Designing a minibinder against a bacterial pterin-4-alpha-carbinolamine dehydratase

How can one small protein cover a greasy helical surface and also satisfy the backbone hydrogen bonds of an exposed strand, with acidic residues and histidines nearby? That is the problem posed by this site on a putative bacterial pterin-4-alpha-carbinolamine dehydratase.

The target sequence: MTLRLLQTDEIAARLEALHGWSFRDDSLYREFAFPDFAHAFGFISAVAVIAESLGHHPNWSNVYNRVTVRLTTHDVGGVTELDFDLAQRISVLDIKGGVYG

The starting binder, a 93-residue minibinder: SKLFRMLAKMALAFIEYLENEVEYIEDEEAAEVARQLLSRLQRFRRRIENGESLTAEEMQELASLLAELHEVISRASGAGGDPPFRFEFDFDQ

Modelled complex:
Amino acid sequence: MTLRLLQTDEIAARLEALHGWSFRDDSLYREFAFPDFAHAFGFISAVAVIAESLGHHPNWSNVYNRVTVRLTTHDVGGVTELDFDLAQRISVLDIKGGVYG
Amino acid sequence: SKLFRMLAKMALAFIEYLENEVEYIEDEEAAEVARQLLSRLQRFRRRIENGESLTAEEMQELASLLAELHEVISRASGAGGDPPFRFEFDFDQ
């Protein structure tokens, strides 16, 4: 498996297609806000399933109803296509105050 | 996996929180629904406490049950707040 470090120009171009994500500190970054902890937990659980299937795991934090997600590829030292793949899959889980799963 | 074990710990904390909240439900019909959901959650709790690993499908079922119980409690109590939980996950990427 060969992963290429993406250049800043490439990252900026790809971010135009990903609402809510930003690039900083060599990472893709997004904060999600949910109606309550139950929704945040459901989201985290769904992300975990995706992360396990890709073999790629985010760094994240959860405070009450908020989840902050940070994606980077440590072995390469920055953002790769795998980070964008994960970010895109996470983005389609954006559930608006409703039932998840 | 390490990720799923951490999710299991989050789930245990949430089950305990909701279990305490069920005791404050005054509407008996709602309380009975909540107790039946809690009973299903307790089966997951015992499995986790016994060291069993949950599958991805089982973890999603657990999350769904937790959300359903929380919703029942919130509607019945009208004033249920979020649990004051803070979790951080620092995984190799």

Structures and binding effects alike are a prediction model's plausible guesses, not measurements.

The binder lays helices 1 and 3 against the target's helical surface, while its tail runs alongside target residues N59 to Y64. Each variant is built on, and compared with, the current lead, initially the starting binder. Substitutions always refer to the binder.

What happens with F14L in helix 1 and A79K in a loop? The pair is expected to hurt binding. L14 still touches the target's F37 and A38, and position 79 has no steady contact either way. Leucine may cover the aromatic patch less fully, but the contacts, which even increase elsewhere, do not explain the decline.

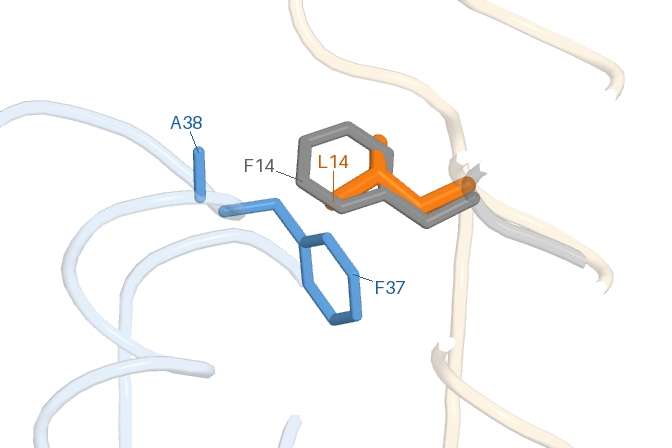
F14L beside target F37 and A38, with the old side chain gray, the new one orange and target residues blue, as in all close-ups. The close-ups each come from a single predicted structure, whose polar contacts are dashed; the text follows the consensus of the predictions, so the two can differ.

How do L7Q in helix 1 and F85W in the tail fare? Binding is predicted to be far weaker, and the model cannot place the binder reliably. L7 originally rests on target I44, S45 and A48, while F85 meets F37 and pairs backbones with Y64. Burying a polar amide or crowding in a larger ring could each be responsible.

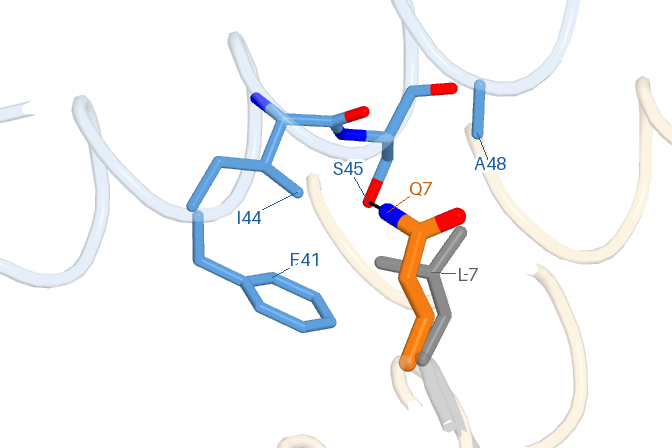
L7Q with target F41, I44, S45 and A48.

What about E88N in the binder's strand and D90Y just beyond it? Predicted binding is about unchanged. Position 88 goes from resting on target S61 to grazing it and W60, and position 90 trades a hydrogen bond to N59 for packing against it. Neither acid appears essential, but the lead stays.

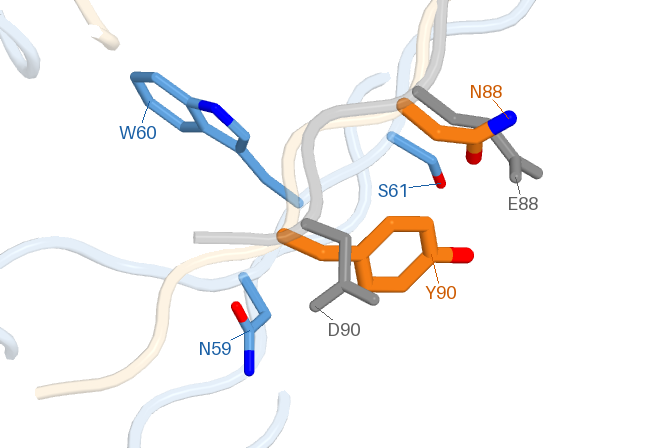
E88N and D90Y with target N59, W60 and S61.

What do D92R and Q93N do at the end of the tail? This variant is predicted to bind more tightly and becomes the current lead. D92 has no steady partner, whereas R92 lies against target H74. Q93 only brushes the target, but N93 nestles against H56 and hydrogen-bonds to the backbone of H57, T72, H74 and D75. The shorter amide plausibly anchors the terminus, though removing an acid near target D75 may contribute too.

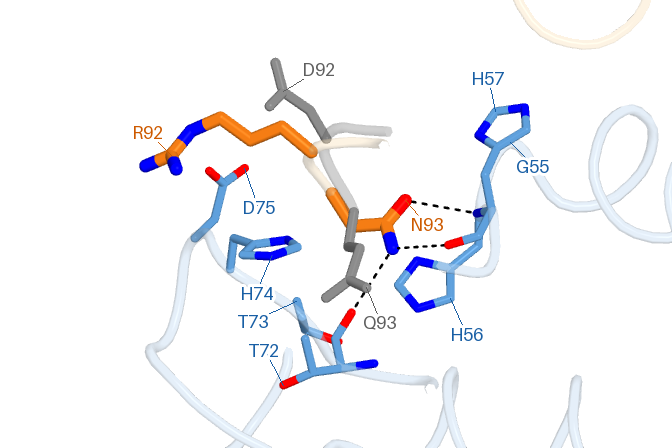
Q93N and D92R with target G55 to H57 and T72 to D75.

How does the binder respond to A63W in helix 3 and E88Y in the strand? They are expected to hurt greatly. W63 keeps alanine's contact with target F41 and reaches G42, while Y88 still rests on S61. Elsewhere, binder F4 loses target A48 and binder H70 loses A38, suggesting that the bulky tryptophan props the helices away.

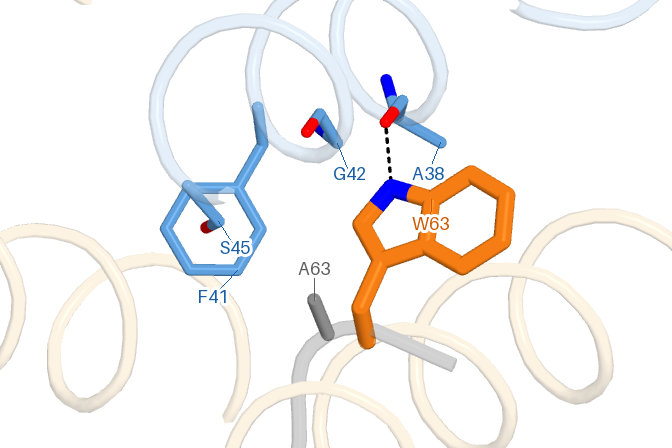
A63W with target A38, F41, G42 and S45.

What follows from F4L in helix 1 and F85H in the tail? The model predicts much weaker binding. L4 keeps target E52 but gives up A48. H85 touches Y64, yet loses both the backbone bond to it and the packing on F37. Either the smaller side chain or the more polar ring could loosen the nonpolar fit.

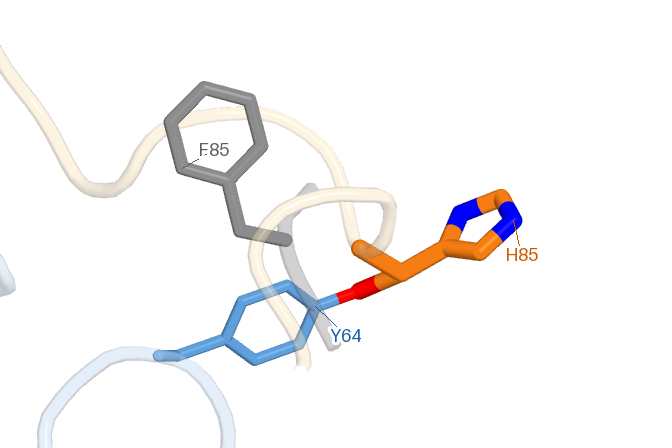
F85H near target Y64, with the old binder laid onto the new pose.

What is the effect of Q60R in helix 3 and F87D in the strand? Expected binding drops sharply. R60 only skims target V49, on which glutamine rests. D87 loses phenylalanine's packing on F37 and its backbone pairing with N62, and binder D82 lets go of D36 and the F37 backbone. Both substitutions put charge against nonpolar surface, a likely cost.

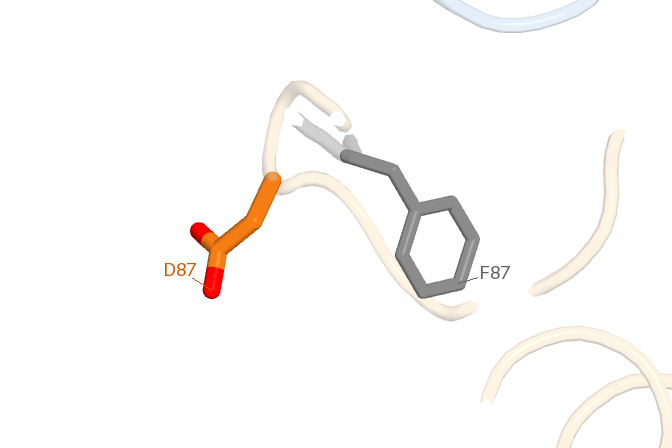
F87D, with the old binder laid onto the new pose and no target residue close enough to draw.

Where do F87Y and F89L, both in the strand, leave the design? Predicted binding is much the same, so the lead stands. Y87 retains the packing on target F37 and pairing with N62, and L89 both packs and pairs with W60, as phenylalanine does. Largely nonpolar replacements seem adequate here.

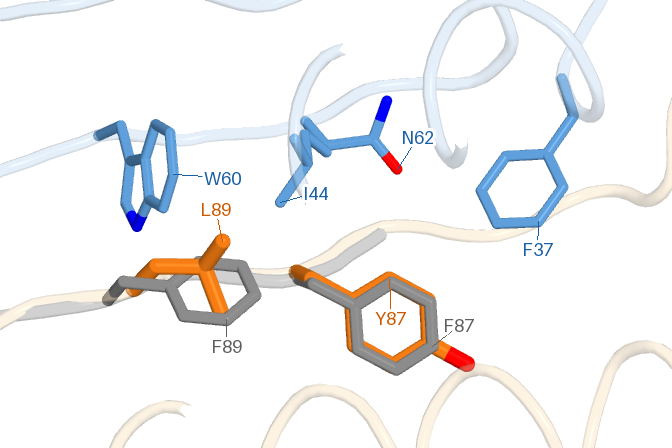
F87Y and F89L with target F37, I44, W60 and N62.

What comes of F91L and N93S near the terminus? The variant is predicted to bind more weakly. L91 still touches target H57 but loses the backbone hydrogen bond to N59, and S93 keeps none of asparagine's steady contacts. Serine may be too short to secure the tail, though leucine could share the blame.

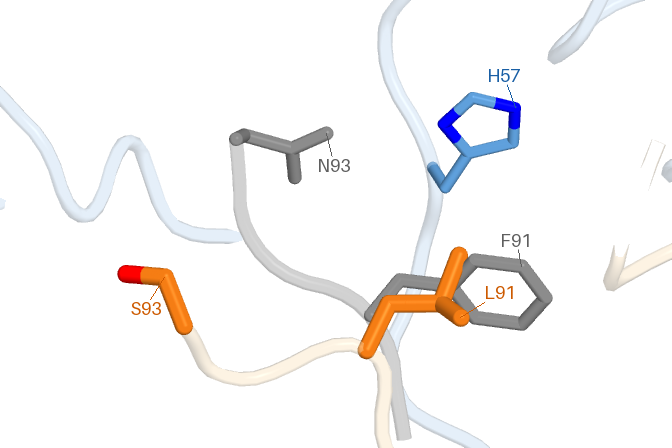
N93S and F91L near target H57, with the old binder laid onto the new pose.

How do L3A and F14L, both in helix 1, turn out? A large loss of binding is expected. A3 keeps target A48 and picks up E52, but leaves H57 and W60, while L14 holds F37 without A38. Binder S1 also loses its hydrogen bond to E52. Shrinking side chains at both ends of the helix probably unsettles it.

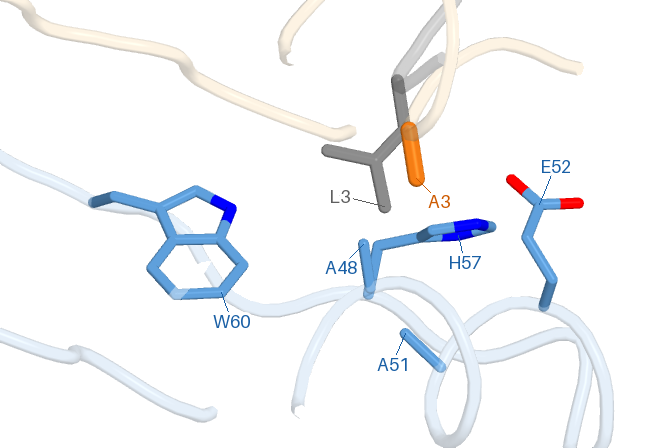
L3A with target A48, A51, E52, H57 and W60.

What about S1D at the start of the chain and R86E in the strand? These are expected to hurt. Serine's hydrogen bond to target E52 gives way to a glancing contact, while E86 rests on V63 just as arginine does. Repulsion from E52, or the added negative charge overall, is a reasonable explanation.

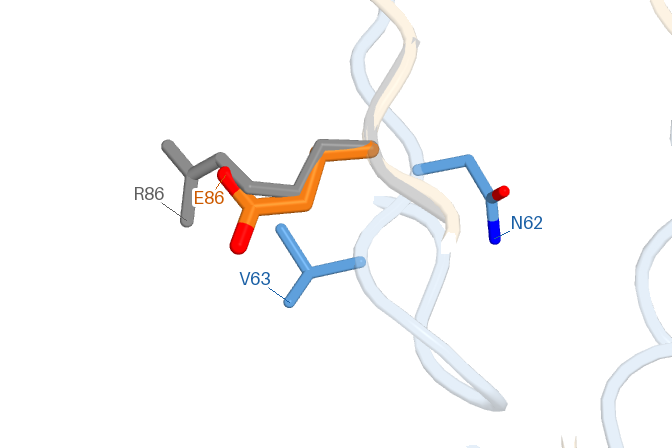
R86E with target N62 and V63.

What happens when L7S in helix 1 joins D82H in the loop before the strand? Predicted binding is far weaker, with no trustworthy arrangement of the complex. In the lead, L7 covers target I44 and A48. D82 sits near the like-charged D36, but also hydrogen-bonds to the backbone of F37. Any relief of repulsion may be outweighed by losing that bond or leucine's nonpolar cover.

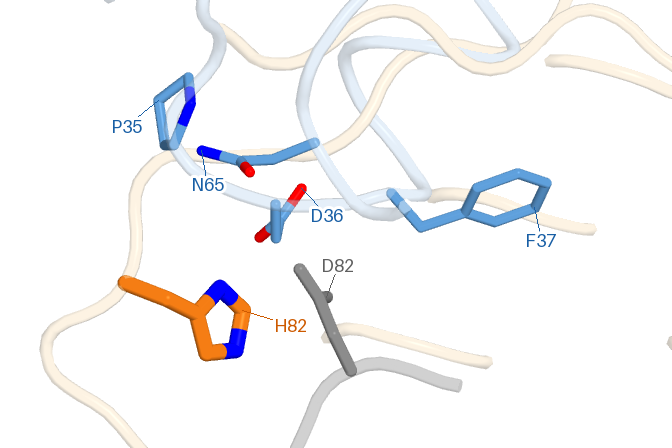
D82H with target P35, D36, F37 and N65, the variant laid onto the earlier design's pose.

How does L7Q do alongside R92Q in the tail? Weaker binding is predicted. Q7 keeps target I44 and hydrogen-bonds to S45 but loses A48, while Q92 scarcely reaches H74. The new bond may not repay the burial of an amide. Since this complex still forms, F85W may have contributed to the earlier collapse, although the lead has also changed since then.

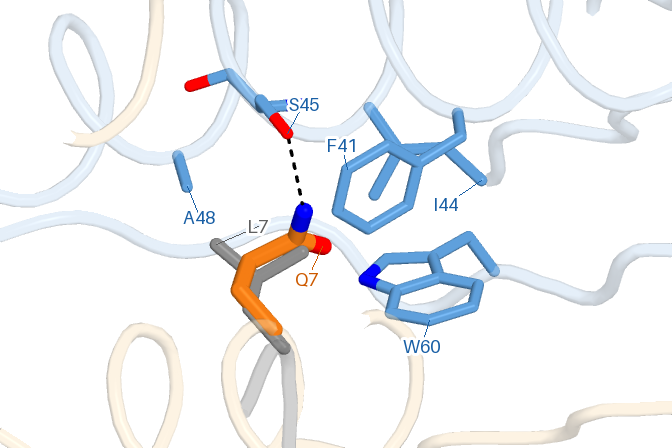
L7Q with target F41, I44, S45, A48 and W60.

What do F14M in helix 1 and L66Q in helix 3 bring? The pair is expected to hurt. M14 keeps target F37 but not A38, Q66 only brushes the F41 that leucine covers, and binder H70 loses A38. A flexible chain and a polar amide probably shield this aromatic patch less well.

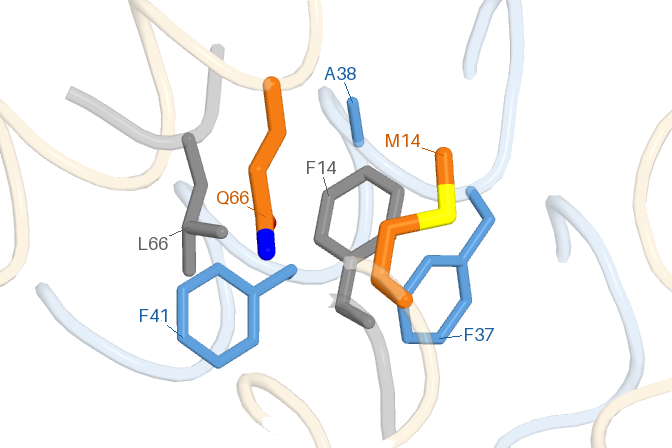
F14M and L66Q with target F37, A38 and F41.

What is the result of L3N in helix 1 and Q60L in helix 3? Together they are expected to help, and the variant becomes the current lead. N3 gives up target W60 but still touches A48 and H57, adding hydrogen bonds to E52 and the A48 backbone. L60 rests on S45 as well as V49. Asparagine seems to suit the polar rim and leucine the nonpolar surface, though their shares cannot be separated.

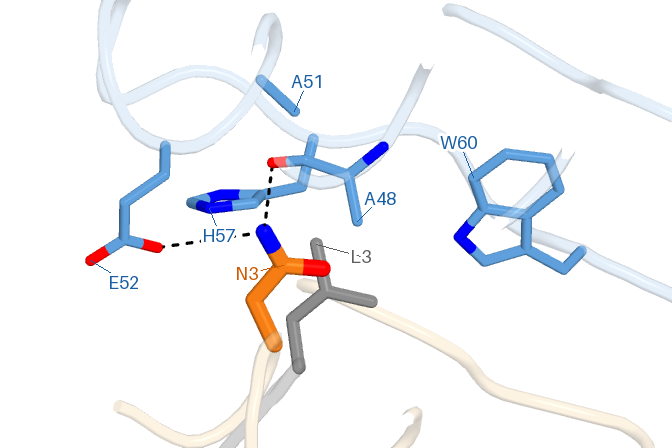
L3N with target A48, A51, E52, H57 and W60.

How do F89Q in the strand and R92N in the tail fare? The variant is predicted to bind much more weakly. Q89 still packs and pairs with target W60, and position 92 makes only glancing contact before and after. Binder N3, however, loses its hold on A48. The local contacts explain little, though an amide may be a poor neighbor for tryptophan.

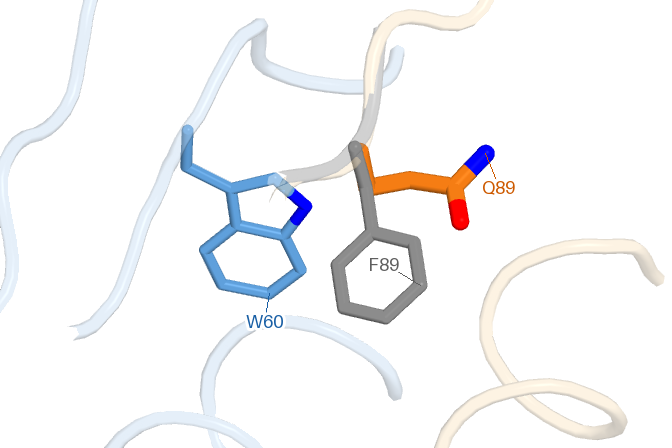
F89Q with target W60.

And what of F89Q with D90R beside it? This too is expected to hurt badly. Q89 leaves target W60 and pairs with N62, suggesting a slipped strand. Position 90 shifts from grazing N59 to grazing W60 and S61, and binder N3 again loses A48. Since the variant with leucine is tolerated and both with glutamine suffer, position 89 probably needs a hydrophobic side chain.

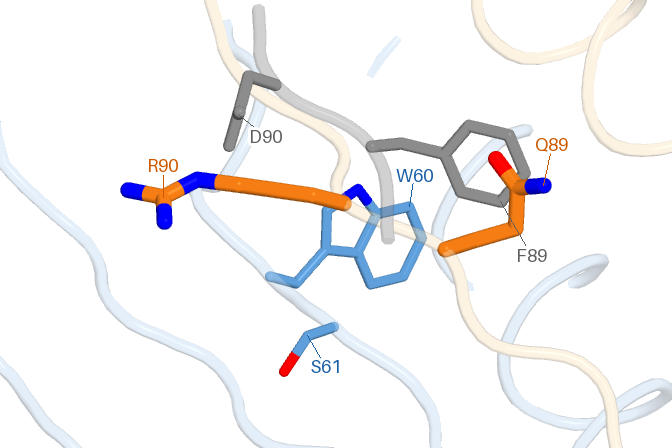
F89Q and D90R with target W60 and S61, the old binder laid onto the new pose.

The best design overall carries L3N, Q60L, D92R and Q93N. It is predicted to bind far more tightly than the starting binder, with a confidently modelled interface.

Its sequence: SKNFRMLAKMALAFIEYLENEVEYIEDEEAAEVARQLLSRLQRFRRRIENGESLTAEEMLELASLLAELHEVISRASGAGGDPPFRFEFDFRN

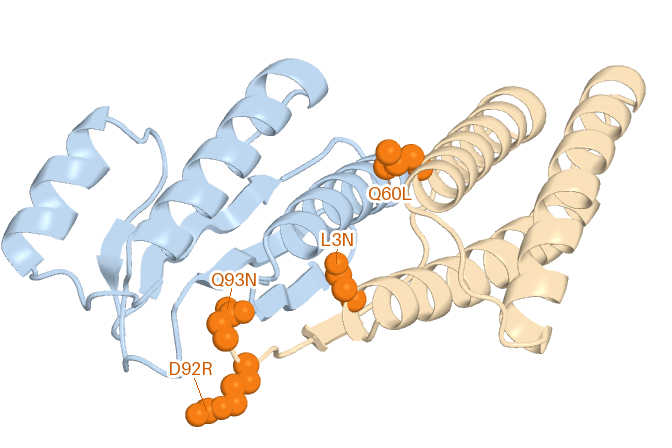
The final complex, with the target pale blue, the binder pale orange and side chains that differ from the start as orange spheres.

The predictions favor nonpolar cover for the target's helical surface, from binder F4, L7, M10, F14, L60 and L66, with a small residue at 63 against target F41. Along the target's strand, they favor backbone pairing supported by F85, an aromatic residue at 87, a hydrophobic one at 89 and F91, while 88 and 90 appear more forgiving. At the margins they favor hydrogen bonding: binder S1 and N3 near target E52, D82 at the F37 backbone, and N93, accompanied by R92, at the loop around H74. Because substitutions come in pairs, these preferences are inferences. The predictions argue against polar or charged side chains at 7, 66, 87 and 89, smaller ones at 4 and 14, bulk at 63, and an acid facing target E52.